Side-chain substitutions in a minibinder against a YokE-like PH domain

The surface covered by this binder is a stretch of beta strands and their adjoining loops, where exposed aromatic rings lie among positively charged side chains. It belongs to a YokE-like PH domain-containing protein from Bacillota, and the binder is a helical miniprotein of 66 residues. All structures and binding outcomes described here come from computation rather than experiment.

Target sequence: MTFYEQMVPLLSNLLEIGETLKAPIYGTLLQKKRNYTFGYLGLSENAILVSLLQGDSKKLKGTNRIPFSSIQKTKVRKSLFPLQYILQIYLTDGDMIKFRISKKVYGFATQEENLDIFLNKMKTYT

Starting binder: MEELVQIFLENLDDPEKVEDIFEEIEKYRDIIDEALEEVARRASPEKKIRVNQIAAIVATHFFDNN

In the starting model, the binder's helix 4 lies across the target's strands, while helix 3 meets the target loops carrying Phe81 and Tyr106. Helix 2 reaches target Tyr36, and the binder's tail sits by target Arg77 and Arg100. Each step makes one or more substitutions in the parent, the best design so far, and is judged against it.

Step 1. A40L, in helix 3, is predicted to impair binding severely. The parent's Ala40 rests against target Tyr106, and with leucine there the binder can no longer be placed reliably. The space beside the ring probably suits a methyl group and little more.

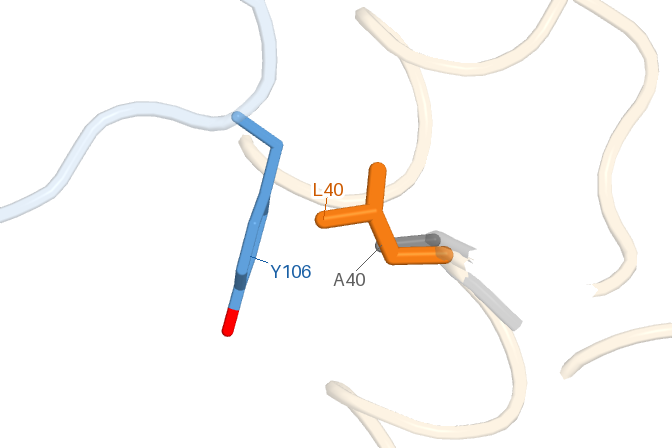
A40L beside target Tyr106, with the old side chain in gray, the new one in orange and the target in blue. Each close-up shows one of several predicted models, with close polar atoms joined by dashes; the text goes by what most predictions agree on, which may be fewer bonds.

Step 2. With D64E, in the binder's tail, predicted affinity is lower. Asp64 forms salt bridges with target Arg77 and Arg100 and hydrogen bonds with Ser79 and the backbone of Leu80. Glutamate keeps the charge, yet its complex is uncertain, suggesting that an extra methylene carries the carboxylate out of register with these partners.

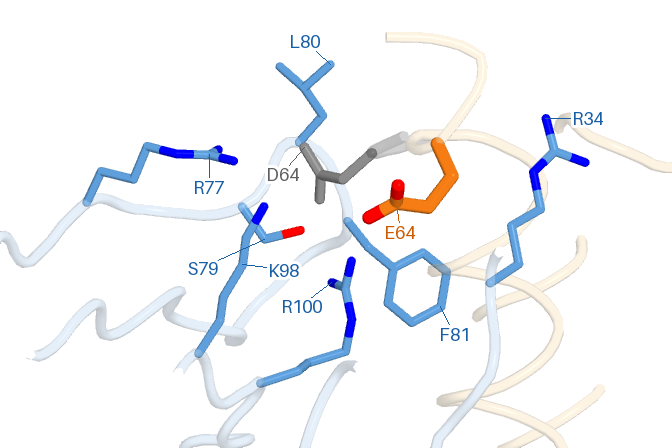
D64E, overlaid on the parent's pose, with target residues including Arg77, Ser79, Leu80 and Arg100.

Step 3. A40I is predicted to impair binding. As with leucine, the alanine's contact with target Tyr106 gives way to an unreliable model. These larger side chains branch at different carbons, so bulk is the likelier common problem.

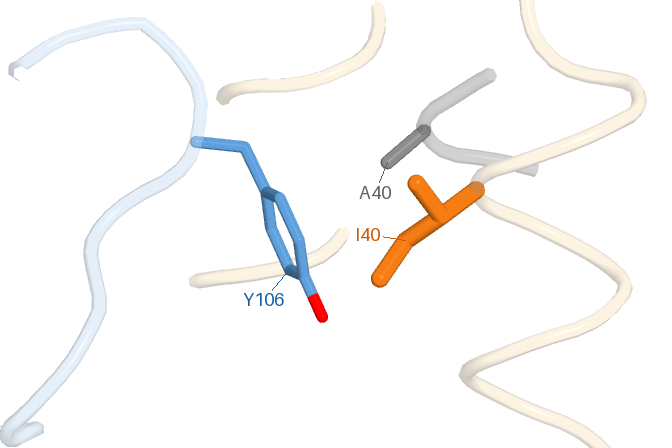
A40I next to target Tyr106.

Step 4. E19N, in helix 2, lowers predicted affinity. The binder's Glu19 lies against target Tyr36 and hydrogen bonds to it, whereas the variant has no well-defined placement. Asparagine can also form hydrogen bonds, but it may be too short to reach the tyrosine. The starting design remains the parent.

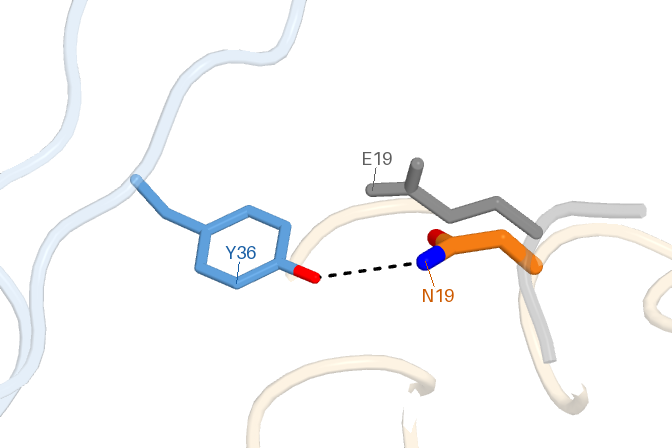
E19N with target Tyr36.

Step 5. D33Y, in helix 3, is predicted to improve binding. Asp33 touches only Pro82 of the target, while the tyrosine spreads over Phe81, Pro82 and Leu83. An aromatic ring plausibly suits this nonpolar loop better than a carboxylate, which is costly to remove from water. Nearby, binder Glu37 gains a hydrogen bond to target Tyr106. D33Y is carried forward.

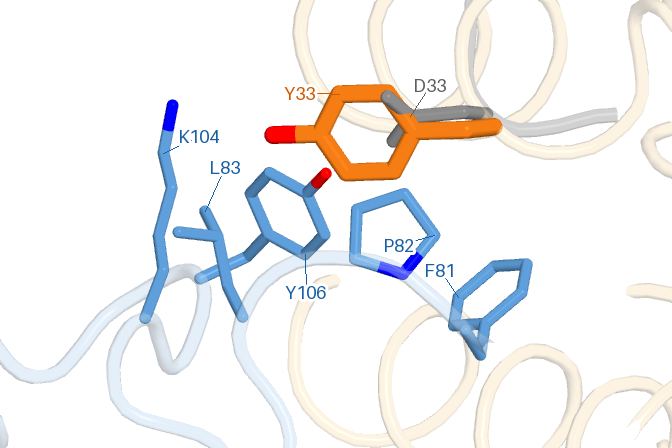
D33Y with target Phe81, Pro82, Leu83, Lys104 and Tyr106.

Step 6. I57V, in helix 4, leaves predicted affinity about the same. Ile57 contacts target Tyr36 and Phe38, and the shorter valine keeps only Tyr36. Reaching Phe38 from here appears to add little. The parent retains isoleucine.

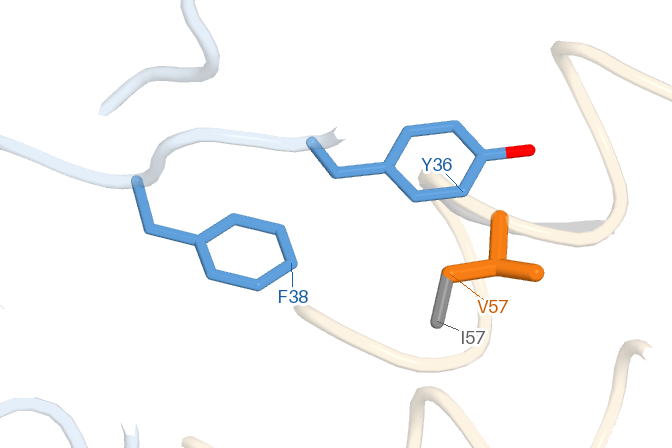
I57V with target Tyr36 and Phe38.

Step 7. For L36T/E37P/A55S, predicted affinity is far lower. In the parent's helix 3, Glu37 forms a salt bridge with target Lys104 and a hydrogen bond with Tyr106, while binder Leu36 and, in helix 4, Ala55 only graze the target. The variant yields no dependable complex. Proline is a natural suspect, since it removes the charge and tends to disrupt helices, but its effect cannot be separated from the others.

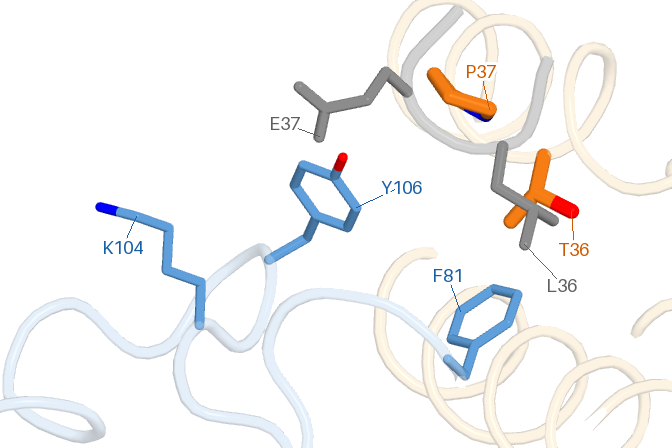
L36T and E37P with target Phe81, Lys104 and Tyr106.

Step 8. F22L, in helix 2, is predicted to impair binding greatly. The parent's Phe22 lies against target Arg34, and with leucine the binder's position becomes uncertain. A flat aromatic face can interact favorably with arginine, so hydrophobicity alone may not be enough here.

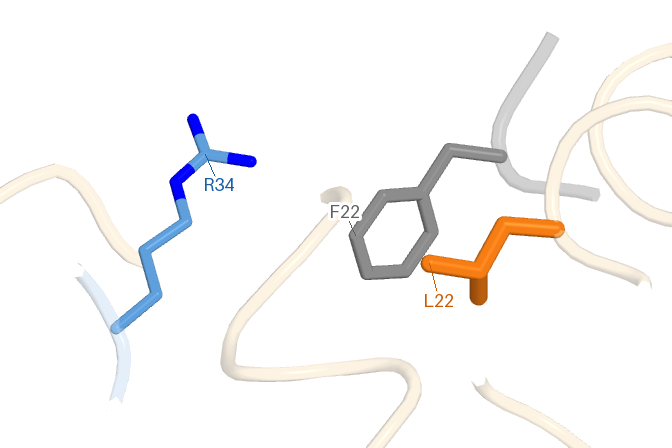
F22L beside target Arg34.

Step 9. With K48L, in helix 4, predicted affinity is higher. Lys48 contacts target Tyr106 in the parent, and leucine covers both Tyr106 and Gly107. Lysine also reaches Gly107 in the starting model, so that contact is an incomplete explanation. Leucine may help by offering nonpolar surface with no charge to bury. This variant becomes the parent.

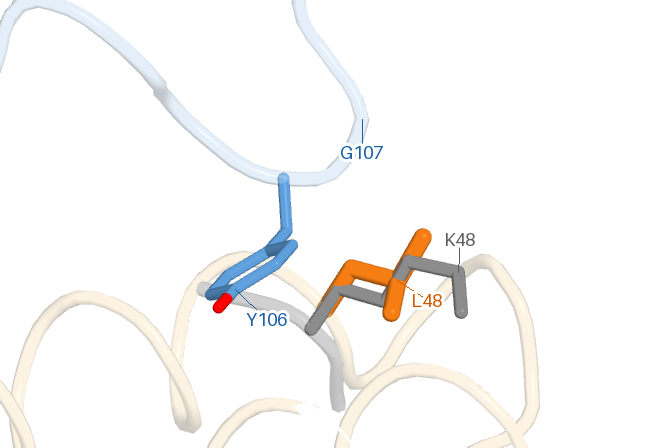
K48L with target Tyr106 and Gly107.

Step 10. N52K, in helix 4, sharply lowers predicted affinity. Asn52 nestles against target Val105 and Tyr106 and hydrogen bonds to the latter's backbone, while the lysine variant finds no convincing fit. A bond to backbone demands close approach and precise geometry, which a long, charged side chain probably cannot reproduce here.

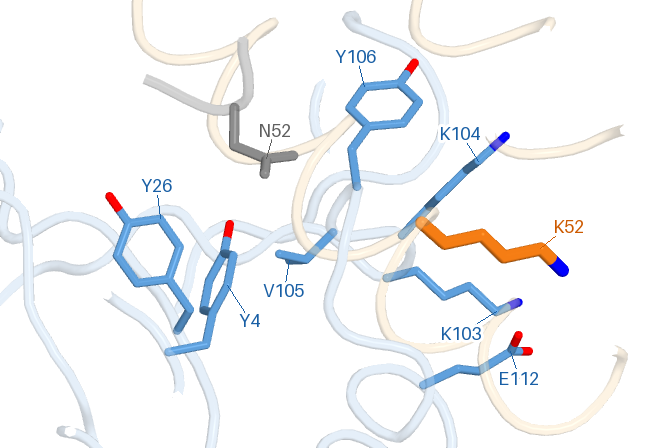
N52K, overlaid on the parent's pose, with target residues including Tyr4, Tyr26, Val105 and Tyr106.

Step 11. I49P makes no appreciable difference to predicted binding and is not adopted. Ile49 touches target Phe3 and Tyr26, and proline keeps Phe3 while trading Tyr26 for Tyr4. The position is near the start of helix 4, where proline is generally easier to accommodate than in mid-helix.

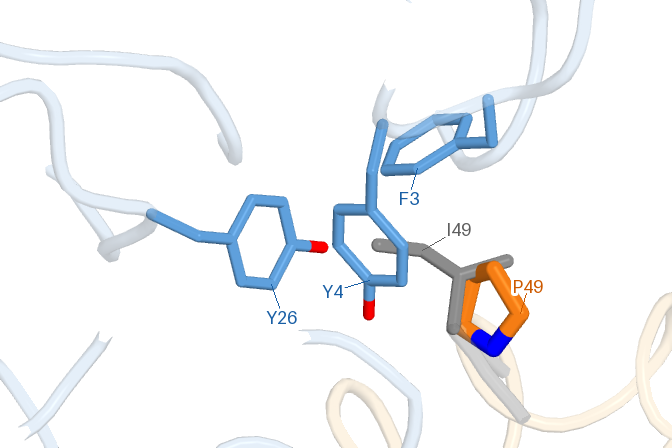
I49P with target Phe3, Tyr4 and Tyr26.

Step 12. A59W, late in helix 4, is predicted to impair binding severely. Ala59 fits against target Phe81 and Arg100, but tryptophan meets Pro82 instead. Binder Ile32 and Tyr33 both lose target Phe81, and Tyr33 also loses Pro82. The large ring seems to displace helix 3 from this loop, and a new contact between binder Asn52 and target Tyr26 does not compensate.

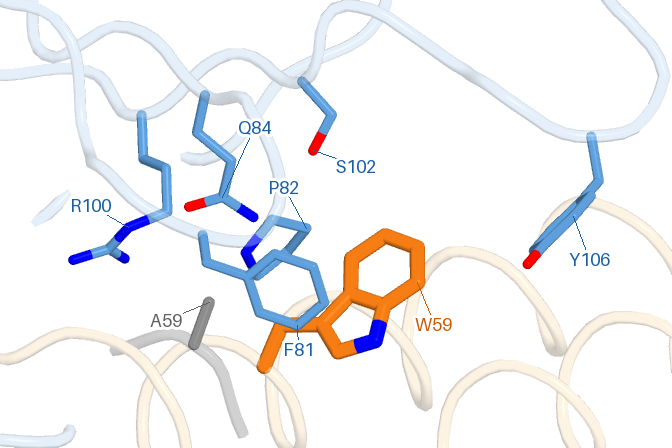
A59W with target residues including Phe81, Pro82 and Arg100.

Step 13. E19M/T60D/N65P is predicted to improve binding. In helix 4, Thr60's hydrogen bond to target Arg100 becomes a salt bridge from Asp60, which also touches and hydrogen bonds to target Tyr36. Binder Met19 gives up glutamate's hydrogen bond to Tyr36 but still lies against the ring and reaches target Arg34, consistent with length mattering there. In the tail, Asn65 only brushes Arg34, and Pro65 makes no lasting contact. Binder Ala56 also gains contact with target Thr28. The new salt bridge is an appealing explanation, but no substitution is tested alone, and all three pass into the parent.

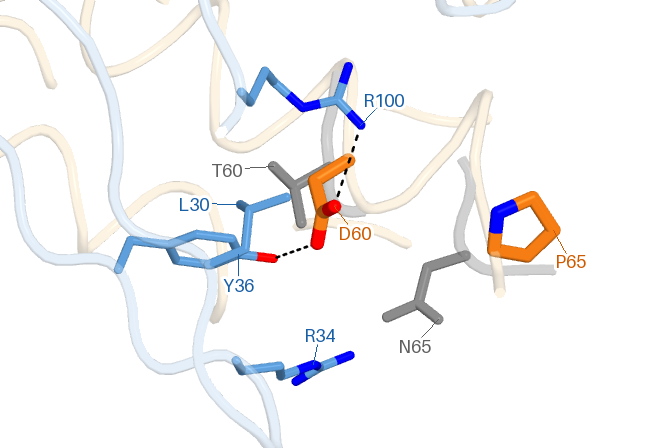
T60D and N65P with target Leu30, Arg34, Tyr36 and Arg100.

Step 14. After A55M, in helix 4, predicted affinity is essentially unchanged. Ala55 scarcely reaches target Phe81 and Gln84, whereas methionine settles against Phe81 and Tyr106. Binder Glu37 loses its hydrogen bond to Tyr106, however, so gain and loss may cancel. Alanine stays.

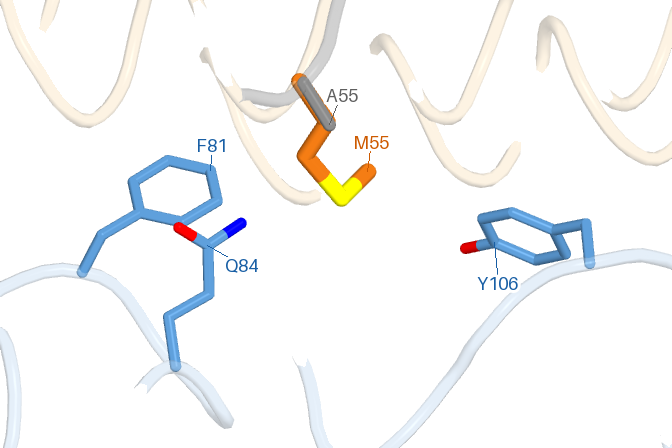
A55M with target Phe81, Gln84 and Tyr106.

Step 15. A59G is predicted to bind about as well as the parent and is not kept. Alanine's packing against target Phe81 and Arg100 dwindles, perhaps offset by a new hydrogen bond from the binder's Ala55 backbone to target Gln84 and by Asp60 packing against Arg100. Read alongside step 12, this suggests that position 59 tolerates losing volume far better than gaining a large ring.

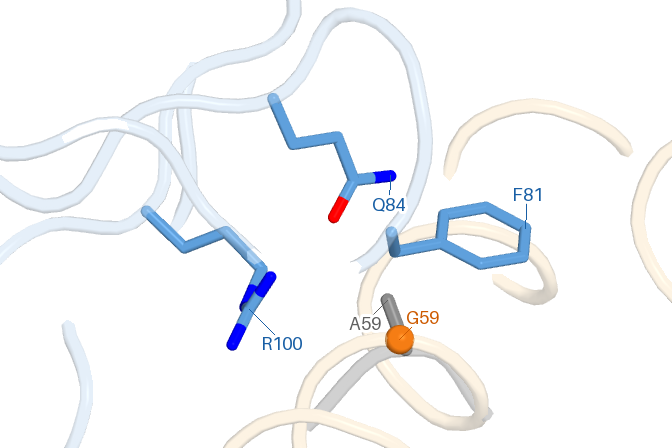
A59G with target Phe81, Gln84 and Arg100.

Step 16. F22M/I57L/D64T gives much lower predicted affinity. In the parent, Phe22 meets target Arg34, Ile57 meets Tyr36 and Phe38, and Asp64 bridges Arg77 and Arg100. The variant's model is too uncertain to show what survives. Steps 2 and 8 make the lost carboxylate and the lost ring plausible causes, though their shares are unknown.

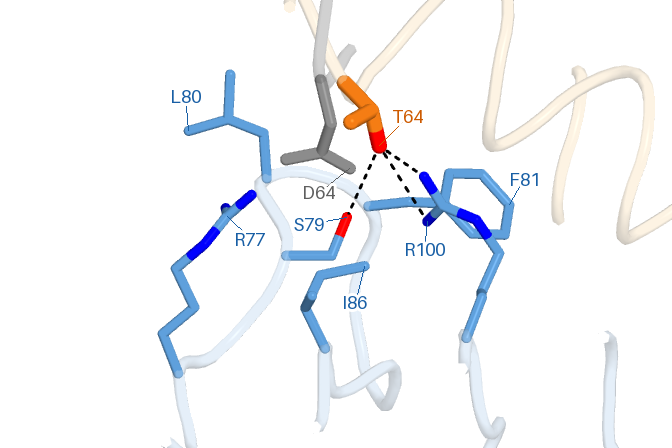
D64T with target residues including Arg77, Ser79, Leu80 and Arg100.

Step 17. I49P, now made in the parent from step 13, again leaves predicted affinity about level. Proline once more keeps target Phe3 and exchanges Tyr26 for Tyr4, suggesting that this aromatic patch accepts either arrangement. Isoleucine is retained.

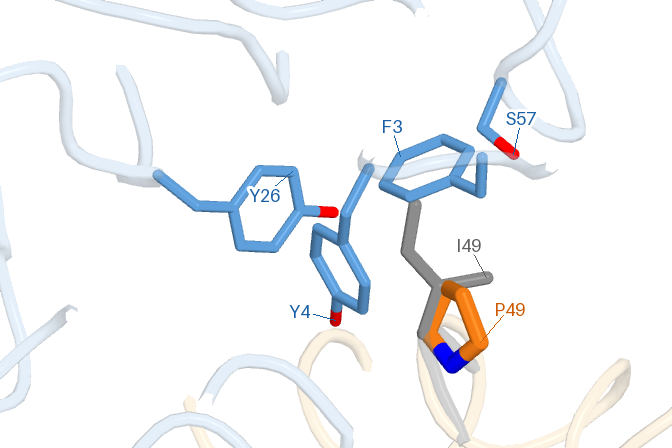
I49P with target Phe3, Tyr4, Tyr26 and Ser57.

Step 18. E16V/A56Q/F63W is predicted to impair binding greatly. In helix 2, Glu16 only skims target Tyr36, and valine has no steady partner. In helix 4, Trp63 touches target Leu80 and Phe81 just as Phe63 does. Position 56 changes most: alanine contacts target Thr28, whereas glutamine lies against Phe38 and hydrogen bonds to Gln84 and Ser102. Meanwhile, binder Ile32 loses target Phe81, and binder Glu37 and Gln53 lose their hydrogen bonds to target Tyr106 and Tyr26, respectively. Added bulk may shift the binder and cost more than the new bonds return, but no single substitution can be blamed.

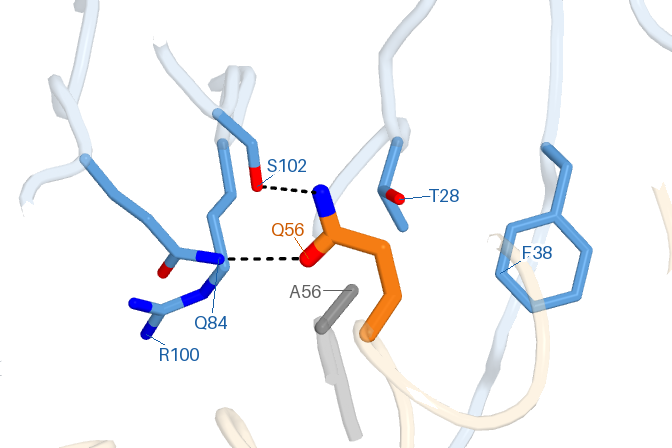
A56Q with target Thr28, Phe38, Gln84, Arg100 and Ser102.

The best design overall is the one made in step 13. It carries E19M/D33Y/K48L/T60D/N65P, and its predicted affinity is far higher than the starting binder's, with a confidently modelled interface.

Final binder: MEELVQIFLENLDDPEKVMDIFEEIEKYRDIIYEALEEVARRASPEKLIRVNQIAAIVADHFFDPN

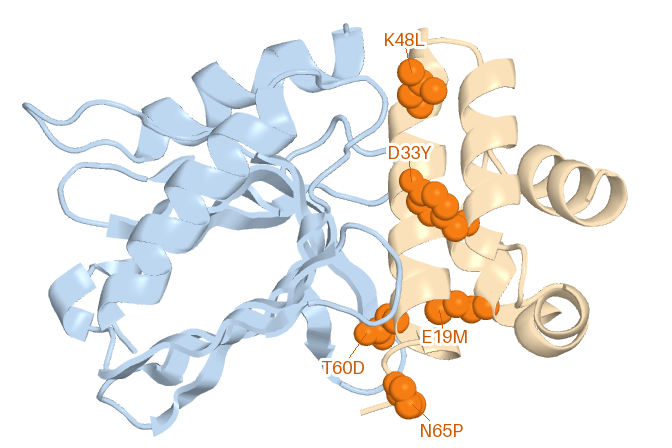
The whole final complex, with the target in pale blue, the binder in pale orange and the side chains that differ from the start as orange spheres.

Against this target, the predictions favor nonpolar cover for the loops bearing Phe81 and Tyr106. The binder's Ile32, Tyr33 and Phe63 cover the first, and its Ala40, Leu48 and Val51 cover the second. Tyrosine at 33 and leucine at 48 have the clearest support, since each improves predicted binding as a single substitution for a charged residue. Near target Arg34 and Tyr36, the models prefer an aromatic ring at binder position 22 and, more tentatively, a long side chain at 19.

The favored polar contacts depend on reach as well as charge. Aspartate at binder position 64 fits target Arg77, Ser79 and Arg100, and asparagine at 52 meets the backbone of target Tyr106. The binder's acidic Glu37 and Asp60 pair with target Lys104 and Arg100, although both positions are tested only in combinations.

Binder positions 49, 55 and 57 accept some nonpolar alternatives without predicted gain. The predictions argue for keeping positions 40 and 59 small, and possibly 56 as well. They argue against lengthening Asp64, putting lysine at 52, removing the ring at 22 and, less certainly, placing proline in the middle of helix 3.